A tyrosine on a loop of the target, a RES domain-containing protein from Lactobacillaceae, offers a binder both an aromatic face and a hydroxyl for hydrogen bonding. Near it lie a leucine from another loop and a strand rich in branched hydrophobic side chains.

The target sequence is: MAKNQQMGTNTSLYKPNEVNEKYHDGEETLFYSSLTKKTAKGVIKKRYEHACLIDFSDSKKLSSAIKDELNSKIIVSYQALKPLQ

The starting binder, a nanobody of 123 residues, is: QVQLVESGGGLAQAGGSLRLSCAASGRTVRGMLIAWFRQPPGKEREFVAAGLWYDPSTYYADSVKGRFTISRDNAKNTVYLQMNSLKPEDTAVYYCAALGFPPGESSDDKDYWGQGTQVTVSS

The predicted pose of the binder on its target:
Amino acid sequence: MAKNQQMGTNTSLYKPNEVNEKYHDGEETLFYSSLTKKTAKGVIKKRYEHACLIDFSDSKKLSSAIKDELNSKIIVSYQALKPLQ
Amino acid sequence: QVQLVESGGGLAQAGGSLRLSCAASGRTVRGMLIAWFRQPPGKEREFVAAGLWYDPSTYYADSVKGRFTISRDNAKNTVYLQMNSLKPEDTAVYYCAALGFPPGESSDDKDYWGQGTQVTVSS
């Protein structure tokens, strides 16, 4: 109630652009982050204008320690993504 | 649970500078997207800037690019918005937001917003 009154809108960082329109929720992709220190595979869970939320719970490359620390989720810029090939 | 508190707003003259702070508490915001939005008088909230907590990558709305700089202090769990070359059209309530999941959190799709801080730029 009070939270909705304060926000007043269903605001999102997602604004379509040439870059983010190329990706879709549920899509597999490769990503890199300084937190993972490795390129790994993950699934796009949510797109923002300039970045997206990646779920990497199924990664075989990243350790269980990294998965526990980050809850298998990370936000990365689209420039840090690469095609699966 | 993440709580965000903005500060540093106030009155500035055109061409002046202000530095906004967004202090996060409750949990670390490492791994989240930290963003600044603003709501000008009588207008809808609009994107200003965003940065990844763990990475120097930053994103700016075209209207502020080159004038505003987002930065962070990990030890203080705080994000800053340095606003230079202020213009009257920068007048707005500025909000910070933390988007995505906090590390170690299994909750879905929660976004956290601060209460806002007023910035007024006179001509």
């Amino acid at each position: 109630m009070a939270k909705n009154q304060q926000m007043g809108t269903n605001t999102s960082l997602y604004k379509p652009n040439e870059v983010n329109e190329k990706y879709h929720d549920g899509e597999e992709t490769l990503f890199y982050s300084s937190l993972t220190k490795k390129t790994a595979k993950g699934v796009i869970k949510k797109r923002y204008e300039h970045a997206c939320l990646i779920d990497f719970s199924d990664s075989k490359k990243l350790s269980s320690a990294i998965k526990d620390e980050l809850n298998s989720k990370i936000i990365v810029s689209y420039q840090a993504l690469k095609p699966l090939q | 649970q993440v709580q965000l508190v903005e500060s540093g707003g106030g009155l500035a003259q055109a061409g002046g500078s202000l530095r906004l702070s967004c202090a996060a508490s409750g949990r670390t915001v490492r791994g989240m997207l930290i963003a600044w939005f603003r709501q000008p008088p009588g207008k809808e909230r609009e994107f200003v800037a965003a940065g990844l907590w763990y990475d120097p990558s930053t994103y700016y709305a075209d209207s502020v690019k080159g004038r505003f700089t987002i930065s962070r202090d990990n030890a203080k769990n705080t994000v800053y918005l340095q606003m230079n070359s202020l213009k009257p059209e920068d007048t707005a309530v500025y909000y910070c937001a933390a988007l995505g999941f906090p590390p170690g959190e299994s909750s879905d799709d929660k976004d956290y917003w601060g209460q806002g801080t007023q910035v007024t730029v006179s001509s």

Numbering runs sequentially along each chain, with no antibody scheme applied. All structures and outcomes here come from computation, and none has been confirmed by experiment.

At the outset, the target's tyrosine, Tyr48, and its neighbour Leu13 meet the binder's Leu33 in CDR1 and Leu99 in CDR3. The binder's Leu52 and Tyr54, in CDR2, lie along the target strand from Ile74 to Val76. Each candidate is built on the working design, the best so far, and compared with it.

## Candidate 1

D55G+Y59N+S106A gives a predicted loss. Of the replaced binder residues, only Tyr59 in CDR2 has much contact, resting against the target's His50 and Ser77. Asp55, also in CDR2, has no stable partner, and Ser106 in CDR3 just grazes the target's Asn71. The variant has no reliable modelled pose. Removing the aromatic ring is a plausible cause, but the substitutions cannot be judged separately.

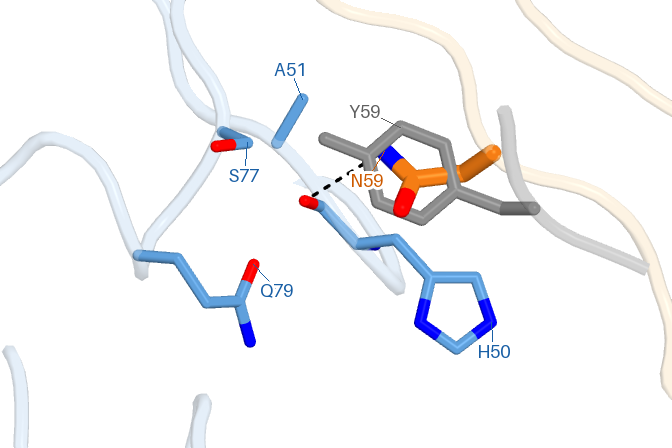
Y59N near the target's His50 and Ser77, with the old side chain gray, the new one orange and target residues blue. Throughout, dashed lines are the polar contacts of just the one model drawn; the description keeps to bonds found in a majority of the models.

## Candidate 2

L99I is predicted to be neutral. Isoleucine at this CDR3 position touches the target's Leu13 and Tyr48 just as leucine does, although the pose moves and the binder's Tyr54 leaves the target's Ile74. Moving the branch of a hydrocarbon side chain seems to matter little here, and the starting design stays.

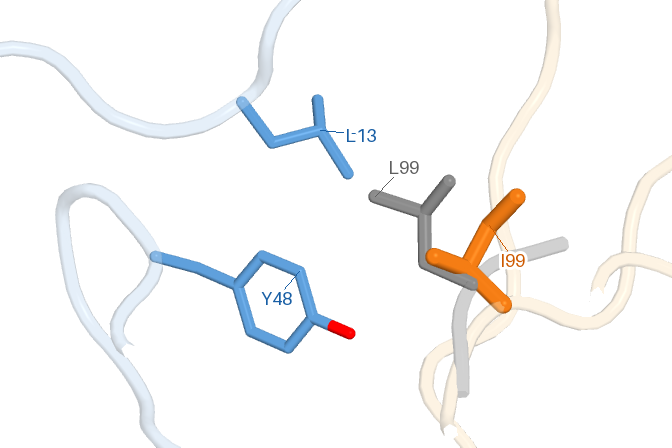
L99I beside the target's Leu13 and Tyr48.

## Candidate 3

L99H brings a predicted gain. Histidine keeps the contact with the target's Tyr48, adds a hydrogen bond to it, and exchanges Leu13 for Met7. As the pose adjusts, the binder's Ala35 and Phe37 also reach Met7, while its Leu33 and Gly100 lose their hold on Tyr48. A polar ring can both lie against a tyrosine and bond to it, which may be its advantage over leucine and isoleucine. His99 joins the working design.

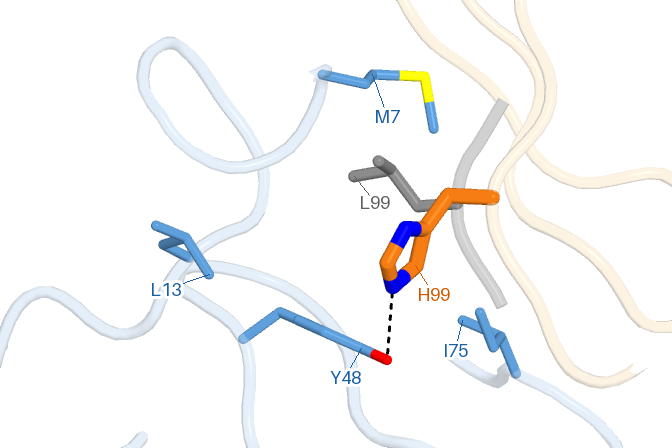
L99H among the target's Met7, Leu13, Tyr48 and Ile75.

## Candidate 4

With D111E, the predicted loss is large. The binder's Asp111, in CDR3, lies against the target's Gln6 and Met7 and hydrogen-bonds to the Met7 backbone. Glutamate has the same charge on a longer arm, and no dependable pose emerges for it. The extra length may spoil the bond in this particular arrangement, though there are no new contacts to test that against.

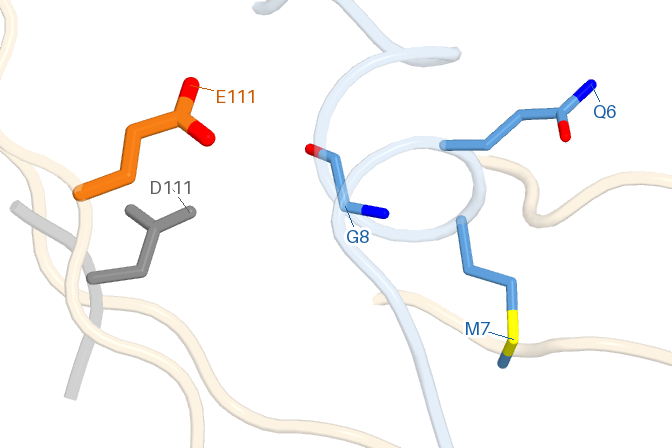
D111E next to the target's Gln6, Met7 and Gly8.

## Candidate 5

S57L produces a predicted gain. Serine at this CDR2 position only brushes the target's Ser77 and Gln79, whereas leucine settles against His50 and Ser77. The pose shifts, bringing the binder's Phe37 onto the target's Leu13 and letting its Asp55 trade a hydrogen bond with the Ser77 backbone for one with Ser33. Leucine probably fills space that serine leaves open, and it is carried forward.

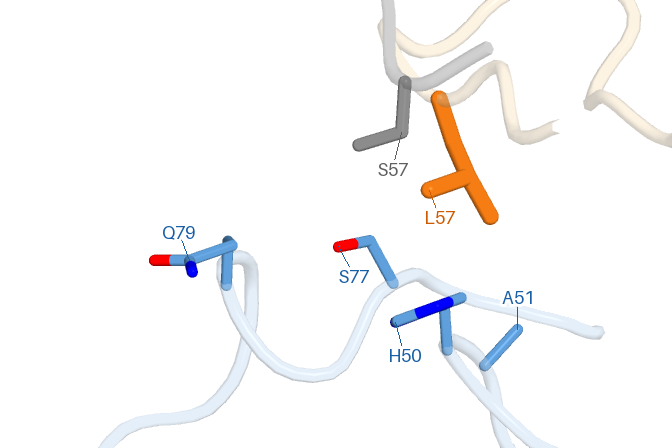
L57, introduced by S57L, with the target's His50, Ser77 and Gln79.

## Candidate 6

L57Y comes out as a large predicted loss. Tyrosine lies on the target's Ser77 and Gln79 and gives up His50. New contacts in the altered pose, from the binder's Phe37 and Trp113 to the target's Thr11, do not compensate. Both serine and tyrosine miss His50, suggesting that this spot suits a medium-sized hydrophobic side chain that can fit against that ring. Leu57 stays.

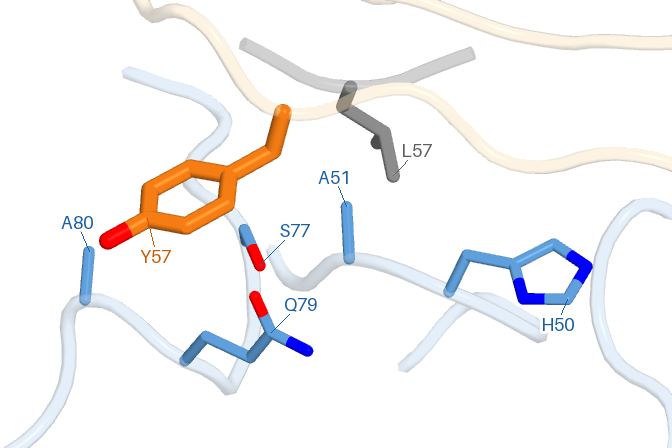
L57Y near the target's His50, Ser77 and Gln79.

## Candidate 7

R30I+L33I+D55N leads to a large predicted loss. In CDR1, the binder's Arg30 touches the target's Leu35 and forms a salt bridge with Glu69; isoleucine keeps Leu35 and adds Leu70 but cannot pair with an acid. The binder's Ile33 retains the target's Ile75 and adds Tyr48. In CDR2, Asp55 hydrogen-bonds to the target's Ser33 and Ser34, while Asn55 turns to the Tyr32 backbone and Val76. The forfeited polar interactions may outweigh the added hydrophobic ones, but no single substitution can be blamed.

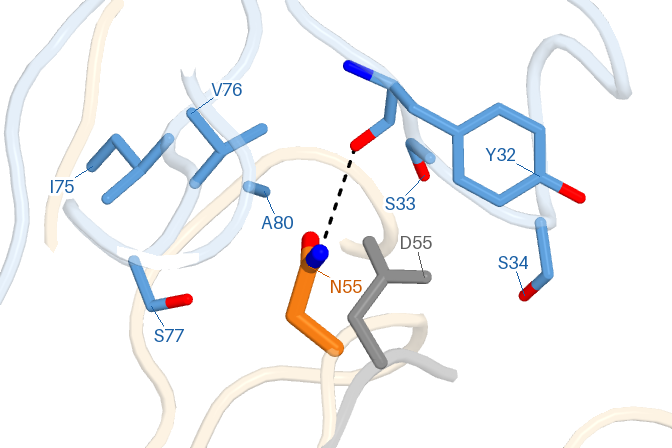
D55N with the target's Tyr32, Ser33, Ser34 and Val76.

## Candidate 8

Y59D results in a predicted loss. The binder's Tyr59 now rests on the target's Glu49 and His50. Aspartate removes that broad surface and puts a negative charge close to Glu49, and both effects are likely to hurt. Elsewhere, the binder's Arg27 gains a salt bridge with the target's Glu69, but its Leu33 and Phe37 come away from the target's Ile75 and Leu13. The working design keeps tyrosine.

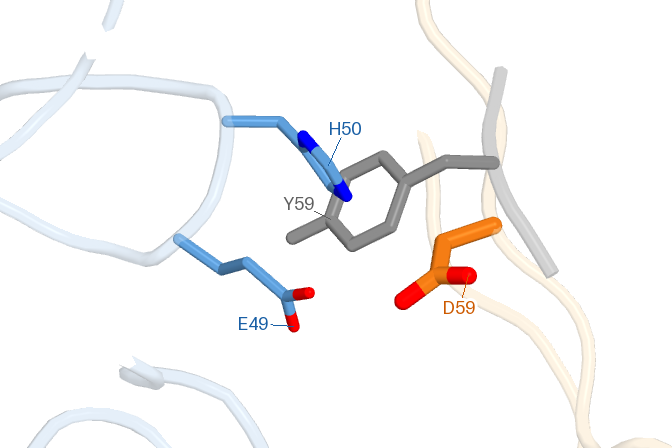
Y59D facing the target's Glu49 and His50.

## Candidate 9

For Y59W+G100M+D111E, the result is a predicted gain. The binder's Trp59 covers the target's Glu49 and His50, as tyrosine does, with a larger ring system. In CDR3, Gly100 only skims the target's Ile75, and Met100 finds no lasting partner. Asp111, by now against the target's Gly8, gives way to a glutamate that brushes Thr11. The pose shifts so that the binder's Tyr54 contacts the target's Ser33 and Ile74, while its Asp55 lets go of Ser33.

Tryptophan is a tempting explanation, but nothing isolates it. D111E, so costly earlier, is accommodated here, perhaps because the aspartate has already lost its bond to the target's Met7. All three substitutions enter the working design.

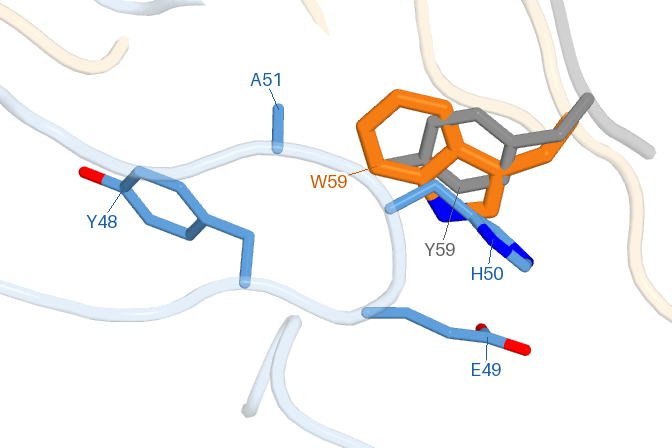
Y59W beside the target's Tyr48, Glu49 and His50.

## Candidate 10

A predicted loss follows V29I+Y54F+F101Y. In CDR1, the binder's Val29 touches the target's Leu70, and isoleucine does not hold that contact. Tyr54 spans the target's Ser33, Leu35 and Ile74 and hydrogen-bonds to the Ile75 backbone; phenylalanine, lacking the hydroxyl, keeps only Leu35. In CDR3, Tyr101 reproduces the contacts of Phe101 with the target's Leu53, Lys73 and Asn71. Suspicion falls on positions 29 and 54, though their effects are not separated.

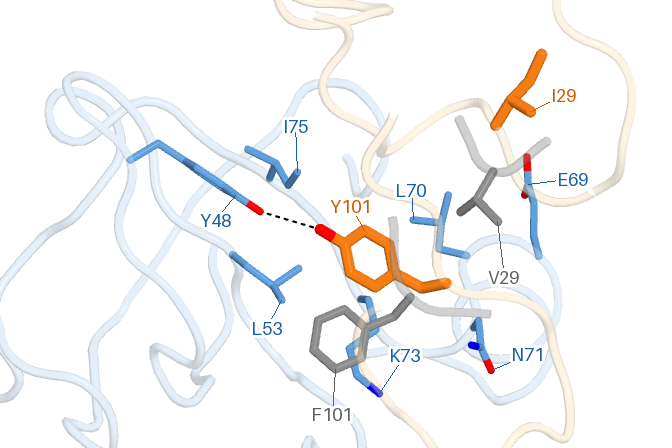
F101Y and V29I with the target's Leu53, Leu70, Asn71 and Lys73.

## Candidate 11

F101L yields a predicted loss. The binder's Phe101 lies across the target's Leu53 and Lys73, with its backbone hydrogen-bonded to Asn71. Leucine retains only Lys73. The neighbouring Pro102 also loses its bond to Asn71, and the binder's Tyr54 slips off the target's Ser33 and Ile74. An aromatic ring, whether phenylalanine or tyrosine, seems to give the reach needed to span this patch and steady the loop. Phe101 remains.

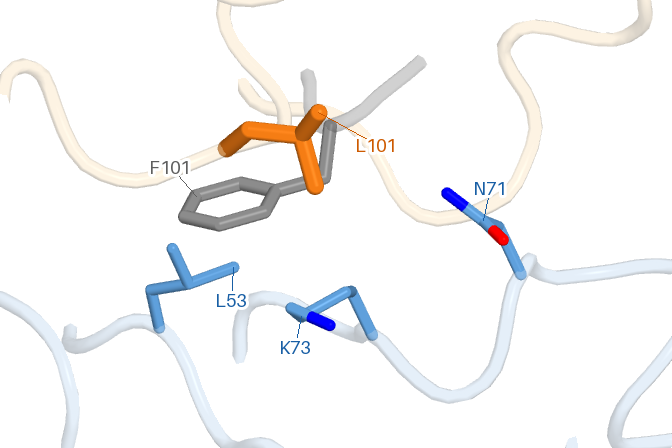
F101L near the target's Leu53, Asn71 and Lys73.

## Candidate 12

L52D causes a large predicted loss. The binder's Leu52 sits against the target's Ile75 and Val76, where aspartate makes no persistent contact. The pose changes, breaking the backbone hydrogen bond between the binder's Gly31 and the target's Ile75, along with the salt bridge from the binder's Arg30 to Glu69. A carboxylate is costly to strip of water, and these hydrocarbon side chains probably offer it nothing in return. Leucine is retained.

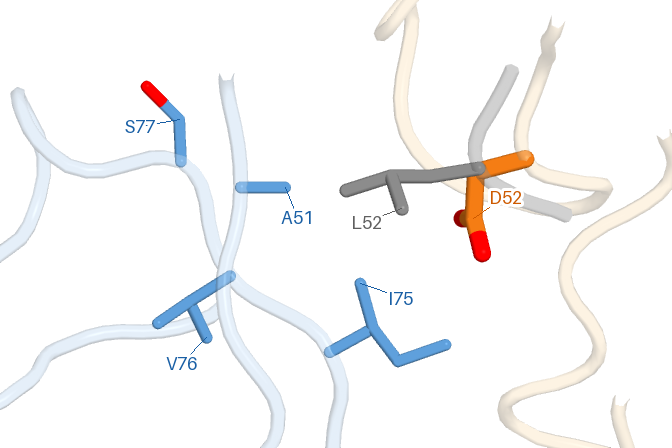
L52D beside the target's Ile75 and Val76.

## Candidate 13

L33R, too, is a large predicted loss. The binder's Leu33 nestles among the target's Leu13, Tyr48 and Ile75, and with arginine the complex cannot be placed with confidence. A long, charged side chain presumably finds neither room nor a countercharge in this hydrophobic cluster. The working design is unchanged.

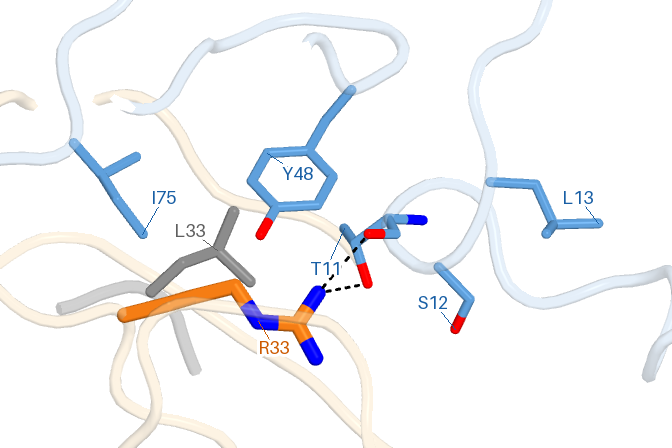
L33R amid the target's Leu13, Tyr48 and Ile75.

## Candidate 14

P102A registers as a predicted loss. The backbone of the binder's Pro102 hydrogen-bonds to the target's Asn71, which alanine only grazes. In the shifted pose, the binder's Tyr54 also loses the target's Ser33, Ile74 and the bond to Ile75. Alanine has the same backbone carbonyl, so the value of proline may lie in holding CDR3 in a shape that presents it. Pro102 stays.

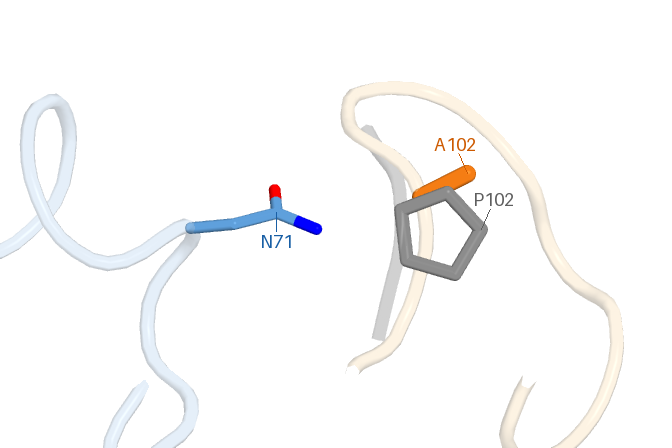
P102A next to the target's Asn71.

## Candidate 15

E111K ends in a predicted loss. Locally it looks attractive: the binder's Glu111 hardly meets the target's Thr11, while lysine hydrogen-bonds to both its side chain and its backbone. However, the binder's Tyr54 again parts from the target's Ser33, Ile74 and Ile75. Bonds at the edge of the site may not repay that disturbance, though the contacts do not show how it spreads to CDR2. Glutamate is kept.

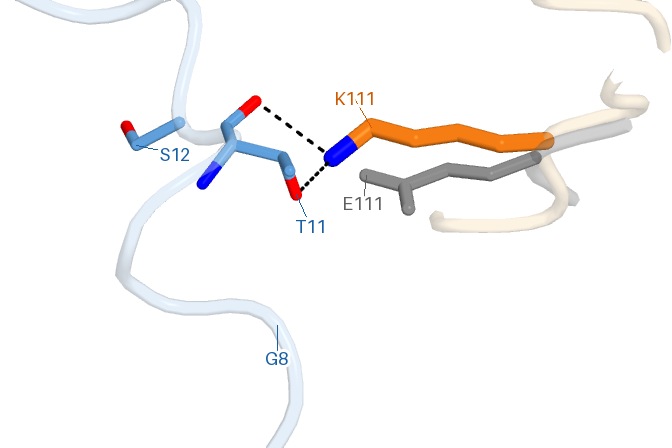
E111K with the target's Gly8, Thr11 and Ser12.

## Candidate 16

W59K incurs a large predicted loss. The binder's Trp59 covers the target's Glu49 and His50, but lysine touches only His50 and forms no salt bridge with Glu49. The pose moves, and the binder's His99 and Asp109 both lose the target's Tyr48. Since either charge fares poorly at position 59, the flat aromatic surface is probably what counts. Tryptophan stays.

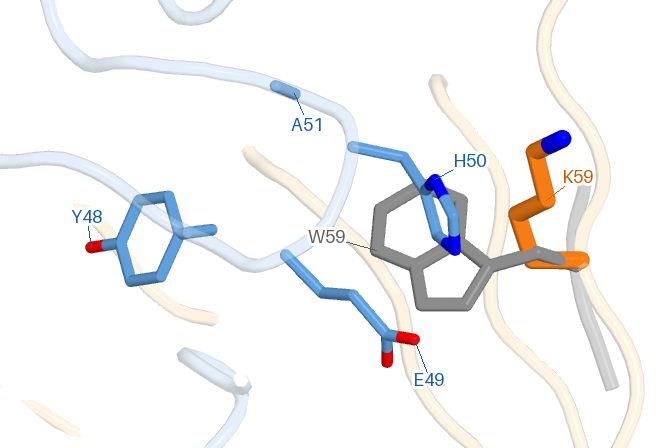
W59K near the target's Tyr48, Glu49 and His50.

## Candidate 17

W59L shows a large predicted loss. With leucine replacing the ring that lies over the target's Glu49 and His50, no trustworthy pose is found. Hydrophobicity alone appears insufficient, as only tyrosine and tryptophan have served well at this position. The substitution is dropped.

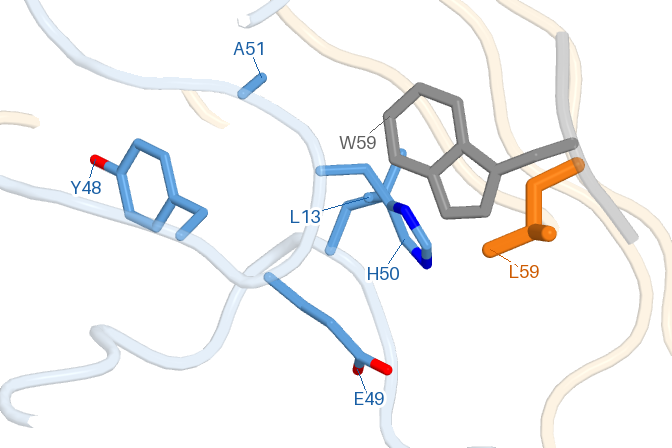
W59L with the target's Tyr48, Glu49 and His50.

## The resulting design

The best design overall is candidate 9, which carries S57L+Y59W+L99H+G100M+D111E relative to the start. It represents a large predicted gain over the starting nanobody, and its interface is modelled with confidence.

Its sequence is: QVQLVESGGGLAQAGGSLRLSCAASGRTVRGMLIAWFRQPPGKEREFVAAGLWYDPLTWYADSVKGRFTISRDNAKNTVYLQMNSLKPEDTAVYYCAAHMFPPGESSDDKEYWGQGTQVTVSS

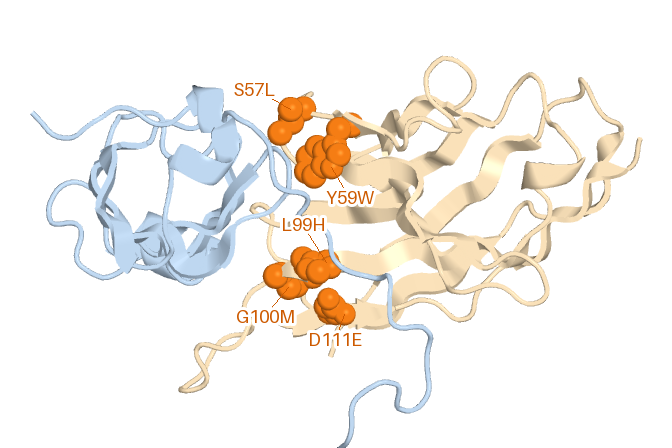
The whole final complex, with the target pale blue, the binder pale orange and side chains that differ from the start as orange spheres.

## What this target wants

The predictions favor hydrophobic cover for the target's Leu13, Ile75 and Val76, supplied by the binder's Leu33 and Leu52, with framework Phe37 and Phe47 adding to the cover of Leu13. Around this centre they favor a broad aromatic at binder position 59 over the target's Glu49 and His50, leucine at 57 against His50 and Ser77, and an aromatic at 101 across Leu53 and Lys73. Histidine is preferred at binder position 99 beside the target's Tyr48, although its hydrogen bond does not persist in the final model.

Polar contacts appear to hold these surfaces in register. The binder's Gly31 and Tyr54 bond to the target's Ile75 backbone, its Phe101 and Pro102 bond to Asn71, and its Arg30 and Asp109 pair with the target's Glu69 and Lys46. Not all are tested individually, and no benefit is established for the binder's Met100 or Glu111 alone.

The predictions argue against arginine at binder position 33, aspartate at 52, tyrosine at 57, non-aromatic residues at 59, and replacing Pro102 with alanine. They also favor judging each new contact by what happens to the rest of the interface, especially the hold of the binder's Tyr54 on the target's strand.